# Substitutions in a minibinder against a pepsin F-like protein

The target is a pepsin F-like protein from Laurasiatheria.

Target sequence: PQFGGLVDESQAFGLSLREPSKFMEYAVFDGILGLGYPSLGLGGTLPIFDNLWKQGLISEERFAFYLSKKEEEGSVVMFGGVDHSYYSGELNWVPVSKALYWQLSVDSISMNEMVIACDGGCEAIIDTGTSLLIGPSDVVFNIQKIIDAKQSYSGEYIIDCDAVSTLPDIVFTINGINYSVPASAYIREDHQGTCYSNFDEGKGGLLLSDSWILGDVFLRLYFTVFDRGNNTIGLAPAV

Starting minibinder sequence: GPPPRPINQRNVGKISVIVKRFMPDAVFIEVFFRGGLVDFVKAWDKDGNLLQIDDESQAEMMDEIDEVQRQ

All structures and binding outcomes here are computed predictions, and none comes from an experiment.

## Leucine in place of Pro2

The binder's Pro2, in the N-terminal loop, only grazes the target's Glu71. With leucine there, predicted affinity is higher, and the variant becomes the incumbent. The pose shifts and Leu2 just brushes the target's Arg188. So light a contact does not explain the gain.

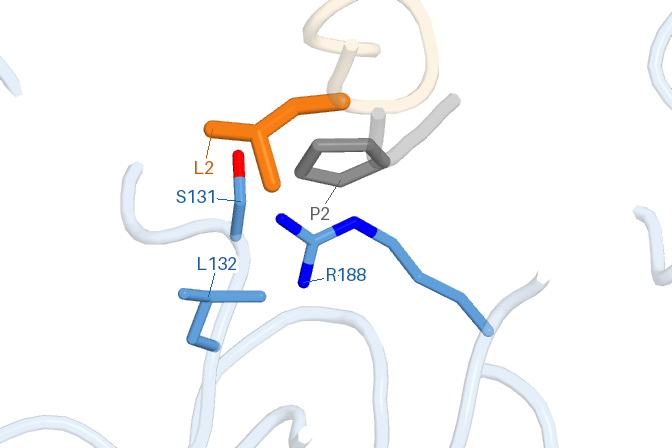
Leucine (orange) in place of Pro2 (gray), with target residues Ser131, Leu132 and Arg188 in blue. In every panel, a dashed line is a polar contact in that particular model; only those that persist from model to model count as bonds in the text.

## Proline in place of Ser16

Ser16, in the binder's first helix, rests against the target's Phe79. Proline is predicted to strengthen binding and is carried forward. It also meets Phe79, although in the shifted pose the binder's Gln9 loses contact with the target's Asp127 and a backbone hydrogen bond to Thr128. A nonpolar ring probably suits the aromatic surface better than a hydroxyl does.

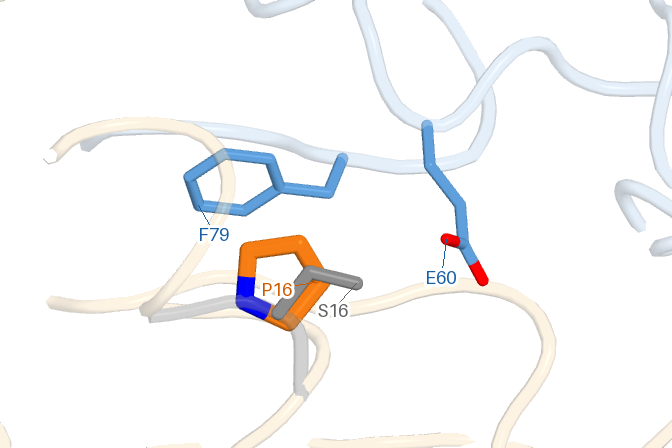
Proline in place of Ser16, near target Glu60 and Phe79.

## Leucine in place of Asp47

Asp47 lies in a binder loop and has no steady contact with the target. The leucine variant scores far below the incumbent and is discarded. No reliable pose emerges, so contacts cannot explain the drop. Aspartate often stabilizes turns through local hydrogen bonds, and the binder's own fold may depend on it here.

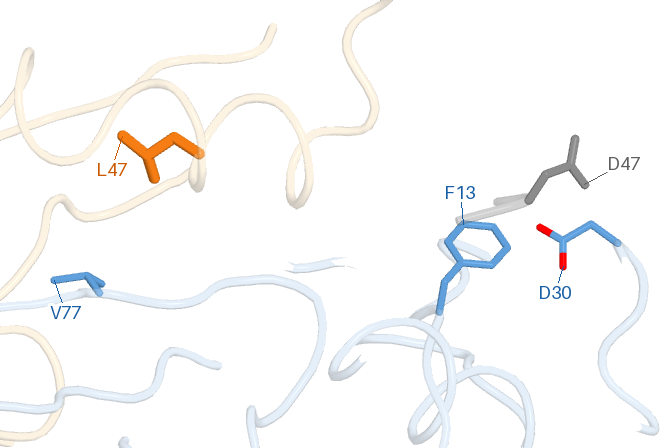
Leucine in place of Asp47, overlaid on the earlier pose with target Phe13, Asp30 and Val77.

## Tryptophan in place of Phe32

Phe32, on the binder's first strand, lies against the target's Val76. Tryptophan is expected to hurt binding, so phenylalanine stays. The larger ring keeps Val76 and also reaches the target's Tyr86, but the pose shifts. Accommodating the bulk may cost more than the added contact returns.

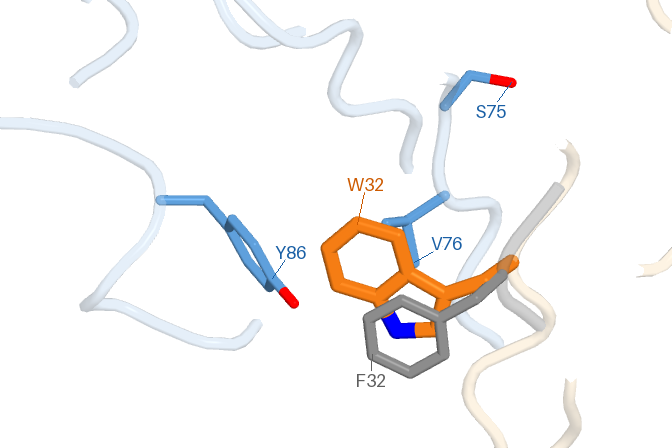
Tryptophan in place of Phe32, beside target Ser75, Val76 and Tyr86.

## Phenylalanine in place of Trp44

Trp44, on the binder's second strand, makes no lasting contact with the target. Phenylalanine leaves predicted affinity about the same, and the incumbent stands. Phe44 is likewise out of contact, while a shift in pose separates the binder's Glu30 from the target's Val76. Ring size seems to matter little here.

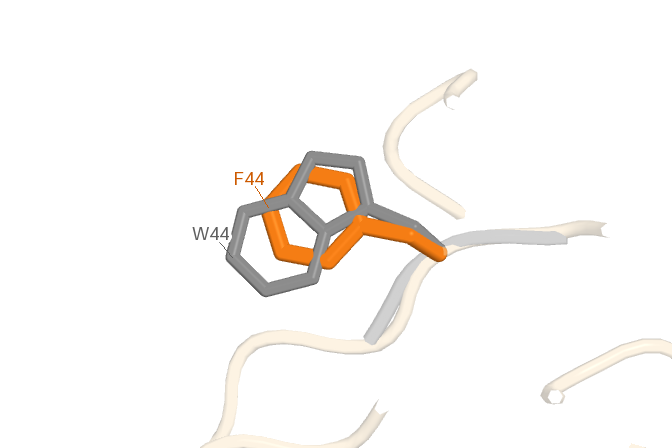
Phenylalanine in place of Trp44, with no target residue near enough to draw.

## Proline in place of Ile7

In the binder's N-terminal loop, Ile7 touches the target's Phe65 and hydrogen-bonds through its backbone to Thr128. The proline variant scores level with the incumbent and is not kept. The pose shifts, and Pro7, which lacks a backbone NH, holds no steady contact. The lost interactions apparently contribute little or are offset elsewhere.

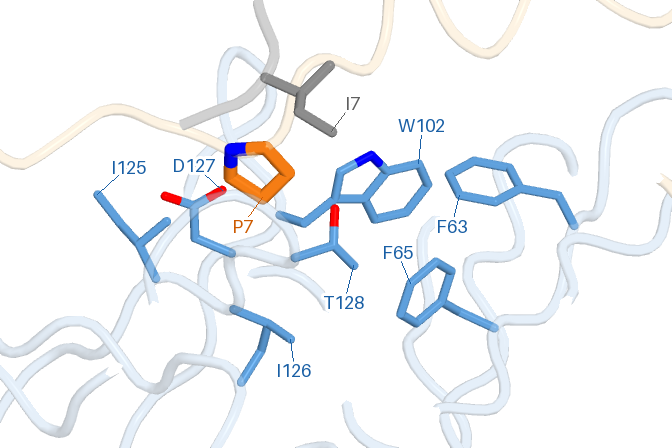
Proline in place of Ile7, near target Phe65, Trp102 and Thr128.

## Serine in place of Phe33

The binder's Phe33, on the first strand, pairs its backbone with the target's Ser75 and sets its side chain against Val77. Serine makes little difference to the score and is not adopted. In a different pose, the Val77 contact disappears but the backbone hydrogen bond survives. The pairing may matter more than the ring.

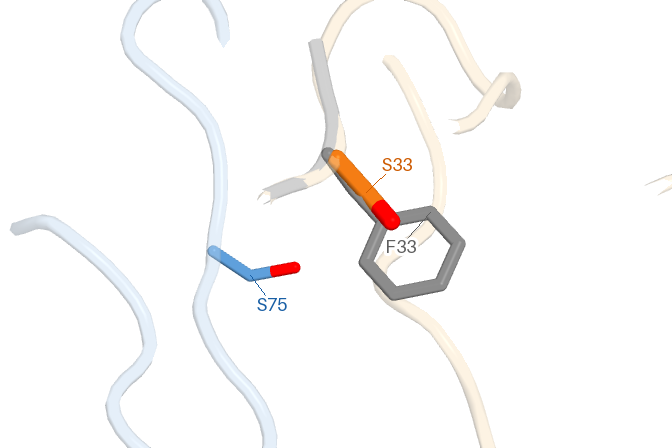
Serine in place of Phe33, beside target Ser75.

## Asparagine in place of Gly13

Gly13, in the binder's first helix, makes only glancing contact with the target's Glu60. Predicted binding is essentially unchanged with asparagine, and glycine remains. The pose shifts and Asn13 finds no steady partner, which probably leaves its amide with nothing to contribute.

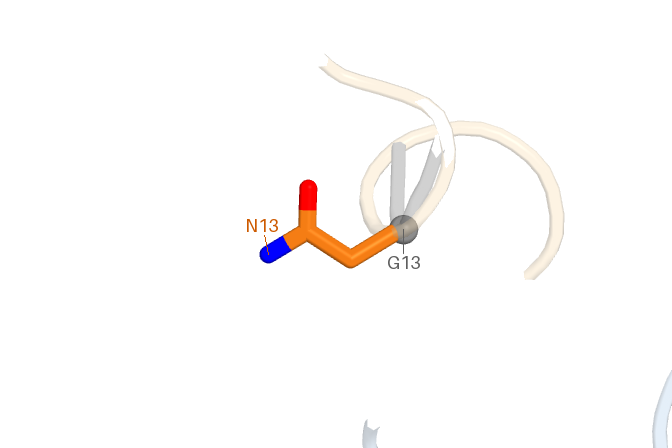
Asparagine in place of Gly13, with no target residue within drawing range.

## Leucine in place of Trp44

This substitution removes the aromatic ring from binder position 44, which lies off the interface. The variant is comparable to the incumbent by the score and does not replace it. Leu44 also stays clear of the target. As the pose shifts, the binder's Leu2 meets target Leu132 and its Arg5 hydrogen-bonds to the backbone of target Gly129, while its Glu30 leaves target Val76. The position appears to tolerate smaller hydrophobic residues.

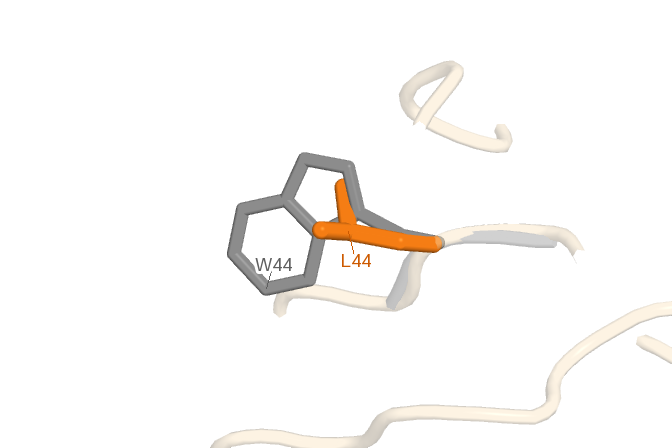
Leucine in place of Trp44, with no target residue close enough to show.

## Histidine in place of Phe33

Histidine puts a polar ring where the binder's Phe33 touches the target's Val77 and pairs with Ser75. The substitution is expected neither to help nor to hurt, so the incumbent holds. The pose differs, with His33 lying against Ser75 and keeping the backbone bond. As with serine, hydrophobic contact with Val77 seems dispensable.

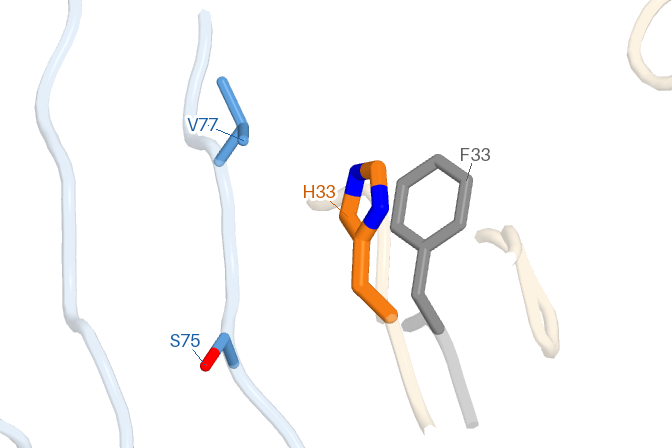
Histidine in place of Phe33, near target Ser75 and Val77.

## Histidine in place of Gln9

In the incumbent, the loop residue Gln9 leans on the target's Trp102. The histidine variant scores about the same and is set aside. His9 meets the target's Phe65 in a shifted pose. The binder's Lys20 gains contact with target Leu57, and its Phe28 and Glu30 with target Asp83, while its Val12 leaves target Phe63. These changes may roughly cancel.

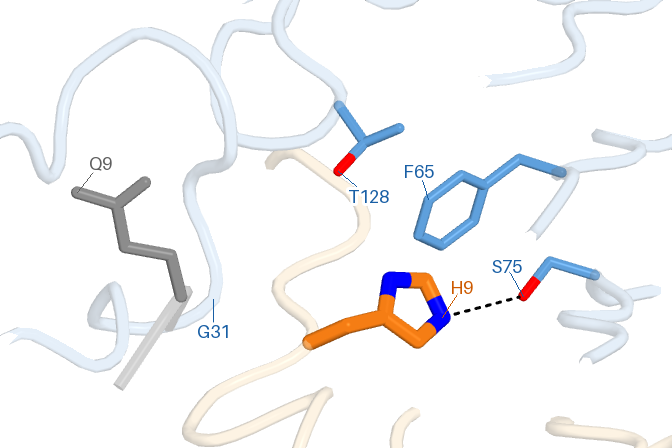
Histidine in place of Gln9, near target Phe65, Ser75 and Thr128.

## Tryptophan in place of Val31

Val31, on the binder's first strand, forms a backbone hydrogen bond with the target's Val77. Tryptophan is predicted to weaken binding, and valine is retained. Trp31 touches the target's Ser75, Val76 and Val77, but in a different pose, with its backbone now bonded to Ser75. The bulky indole probably forces the paired strands into a less favorable register.

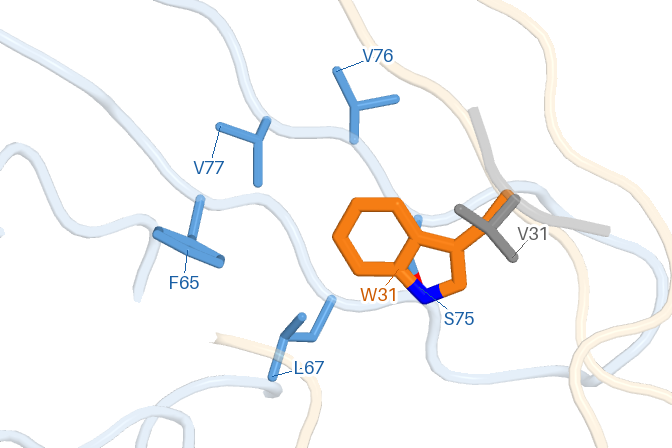
Tryptophan in place of Val31, among target Phe65, Leu67, Ser75, Val76 and Val77.

## Glutamate in place of Gln9

Glutamate brings a negative charge to the binder position where Gln9 touches the target's Trp102. Predicted affinity hardly moves, and glutamine stays. In a different pose, Glu9 only skims the target's Gly31, Ile32 and Leu33. Taken with the histidine result, this suggests that the loop does not rely on one particular partner.

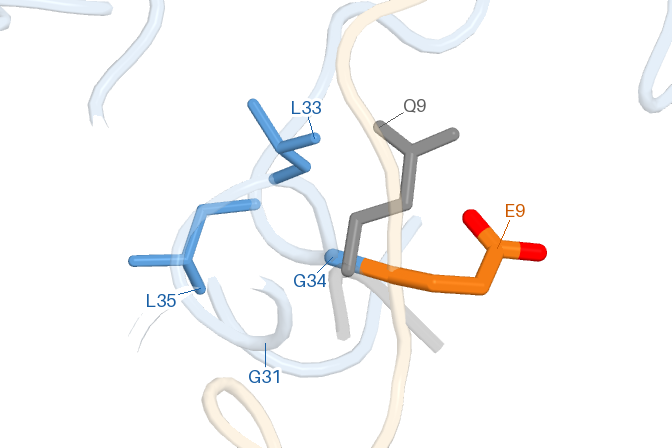
Glutamate in place of Gln9, near target Gly31, Leu33, Gly34 and Leu35.

## Aspartate in place of Phe33

Aspartate introduces a charge where the binder's Phe33 contacts the target's Val77 and pairs with Ser75. This variant is inferior by the score and is dropped. Asp33 keeps the backbone bond and adds a side-chain hydrogen bond to Ser75. However, the pose shifts, and the binder's Val12 and Ile15 lose target Phe63 and Phe79, respectively. Its Pro6 gains target Thr128, and its Val31 gains target Phe79.

Because serine and histidine are tolerated, loss of the phenyl ring is an unlikely cause. The charge is more suspect, perhaps because the target's acidic Glu71–Glu73 loop lies just before Ser75.

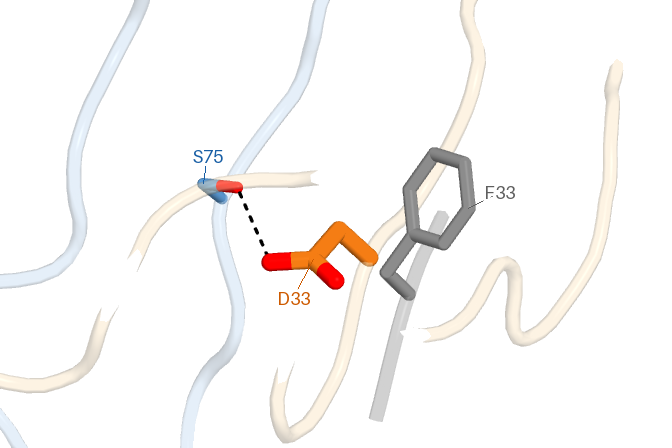
Aspartate in place of Phe33, beside target Ser75.

## Asparagine in place of Arg34

The binder's Arg34, also on the first strand, hydrogen-bonds to the backbone of the target's Glu72 and lies against Glu73. Asparagine has no clear effect on predicted binding and is not carried forward. The pose shifts, and the shorter side chain only brushes the target's Glu72, Glu73 and Gly74. Arginine's contacts may be worth little because water competes for such polar groups.

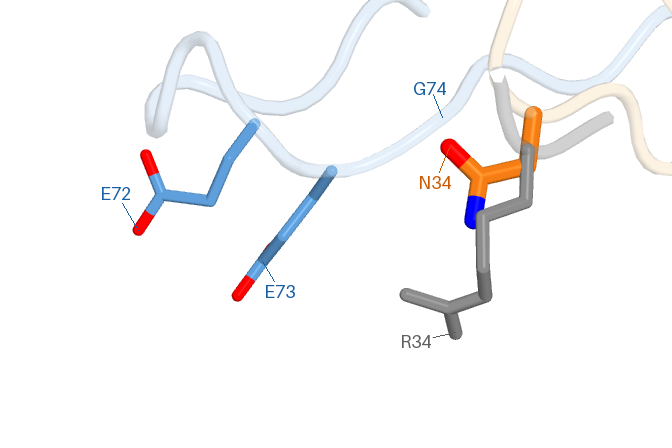
Asparagine in place of Arg34, beside target Glu72, Glu73 and Gly74.

## Lysine in place of Glu30

Glu30, on the binder's first strand, touches the target's Val76 and Met78, with its negative charge close to Asp83. The lysine variant scores above the incumbent and takes its place. Lys30 keeps both nonpolar contacts and forms a salt bridge with Asp83. In the shifted pose, the binder's Pro4 also gains target Lys69 and Lys70, and its Gln9 gains target Leu35. Turning repulsion into attraction is the likely reason for the improvement.

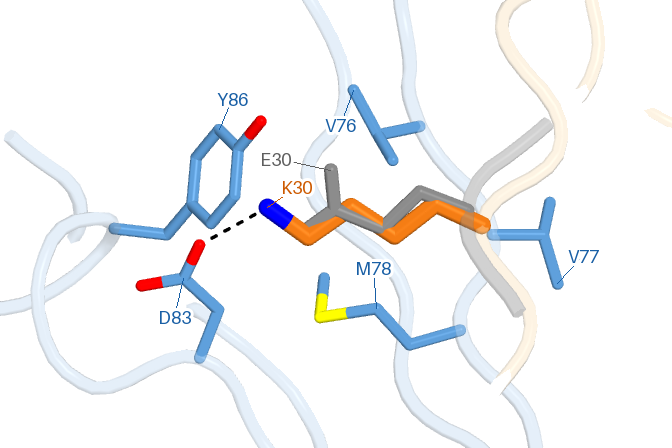
Lysine in place of Glu30, near target Val76, Met78 and Asp83.

## Glycine in place of Pro16

The binder's Pro16 now nestles against the target's Phe49, Leu52 and Phe79. With glycine, predicted affinity is lower, so proline stays. Gly16 scarcely reaches Leu52 and Phe79. The binder's Val17 also loses target Ile48, and its Pro4 loses target Lys69 and Lys70, while its Pro3 and Gln9 pick up contacts. Like serine, glycine probably offers this hydrophobic patch too little nonpolar surface, and it may also loosen the helix.

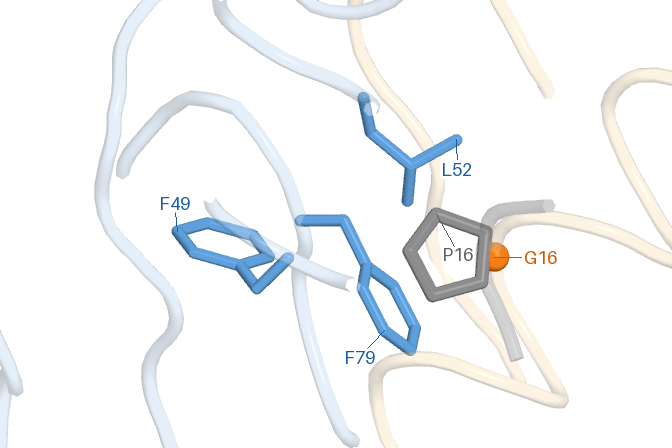
Glycine in place of Pro16, beside target Phe49, Leu52 and Phe79.

## The resulting design

The best design carries Leu2, Pro16 and Lys30. It scores far above the starting binder, and its interface is predicted with confidence.

Final sequence: GLPPRPINQRNVGKIPVIVKRFMPDAVFIKVFFRGGLVDFVKAWDKDGNLLQIDDESQAEMMDEIDEVQRQ

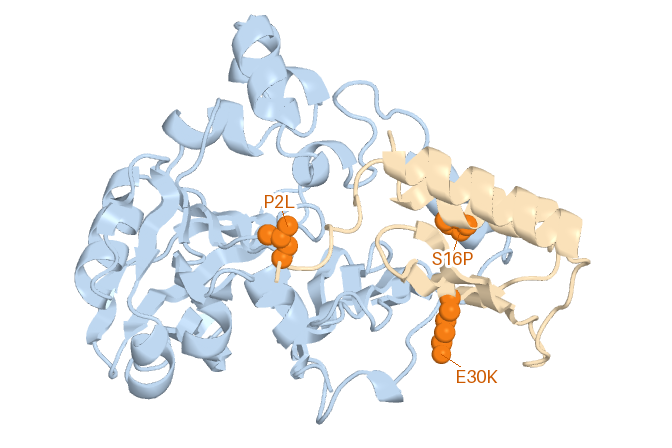
The final complex, with the target pale blue, the binder pale orange and the substituted side chains as orange spheres.

## What the target wants

The predictions favor a binder strand whose residues 29, 31 and 33 pair through their backbones with the target's Phe79, Val77 and Ser75. Along it, they favor a long, positive side chain at position 30, facing the target's Asp83, with valine at 31 and phenylalanine at 32. Position 33 accepts phenylalanine, serine or histidine.

Beside the strand, the binder's Val12, Ile15, Pro16 and Val17 cover a hydrophobic patch formed by the target's Ile48, Phe49, Leu52, Phe63 and Phe79. Proline is preferred to serine or glycine at 16. Leucine is favored over proline at binder position 2, for unclear reasons, while positions 7, 9, 13, 34 and 44 tolerate the substitutions tried.

The predictions disfavor tryptophan at binder position 31 or 32, despite its added contacts, and negative charge at 30 or 33. They argue most strongly against leucine in place of Asp47, even though that aspartate has no steady contact with the target.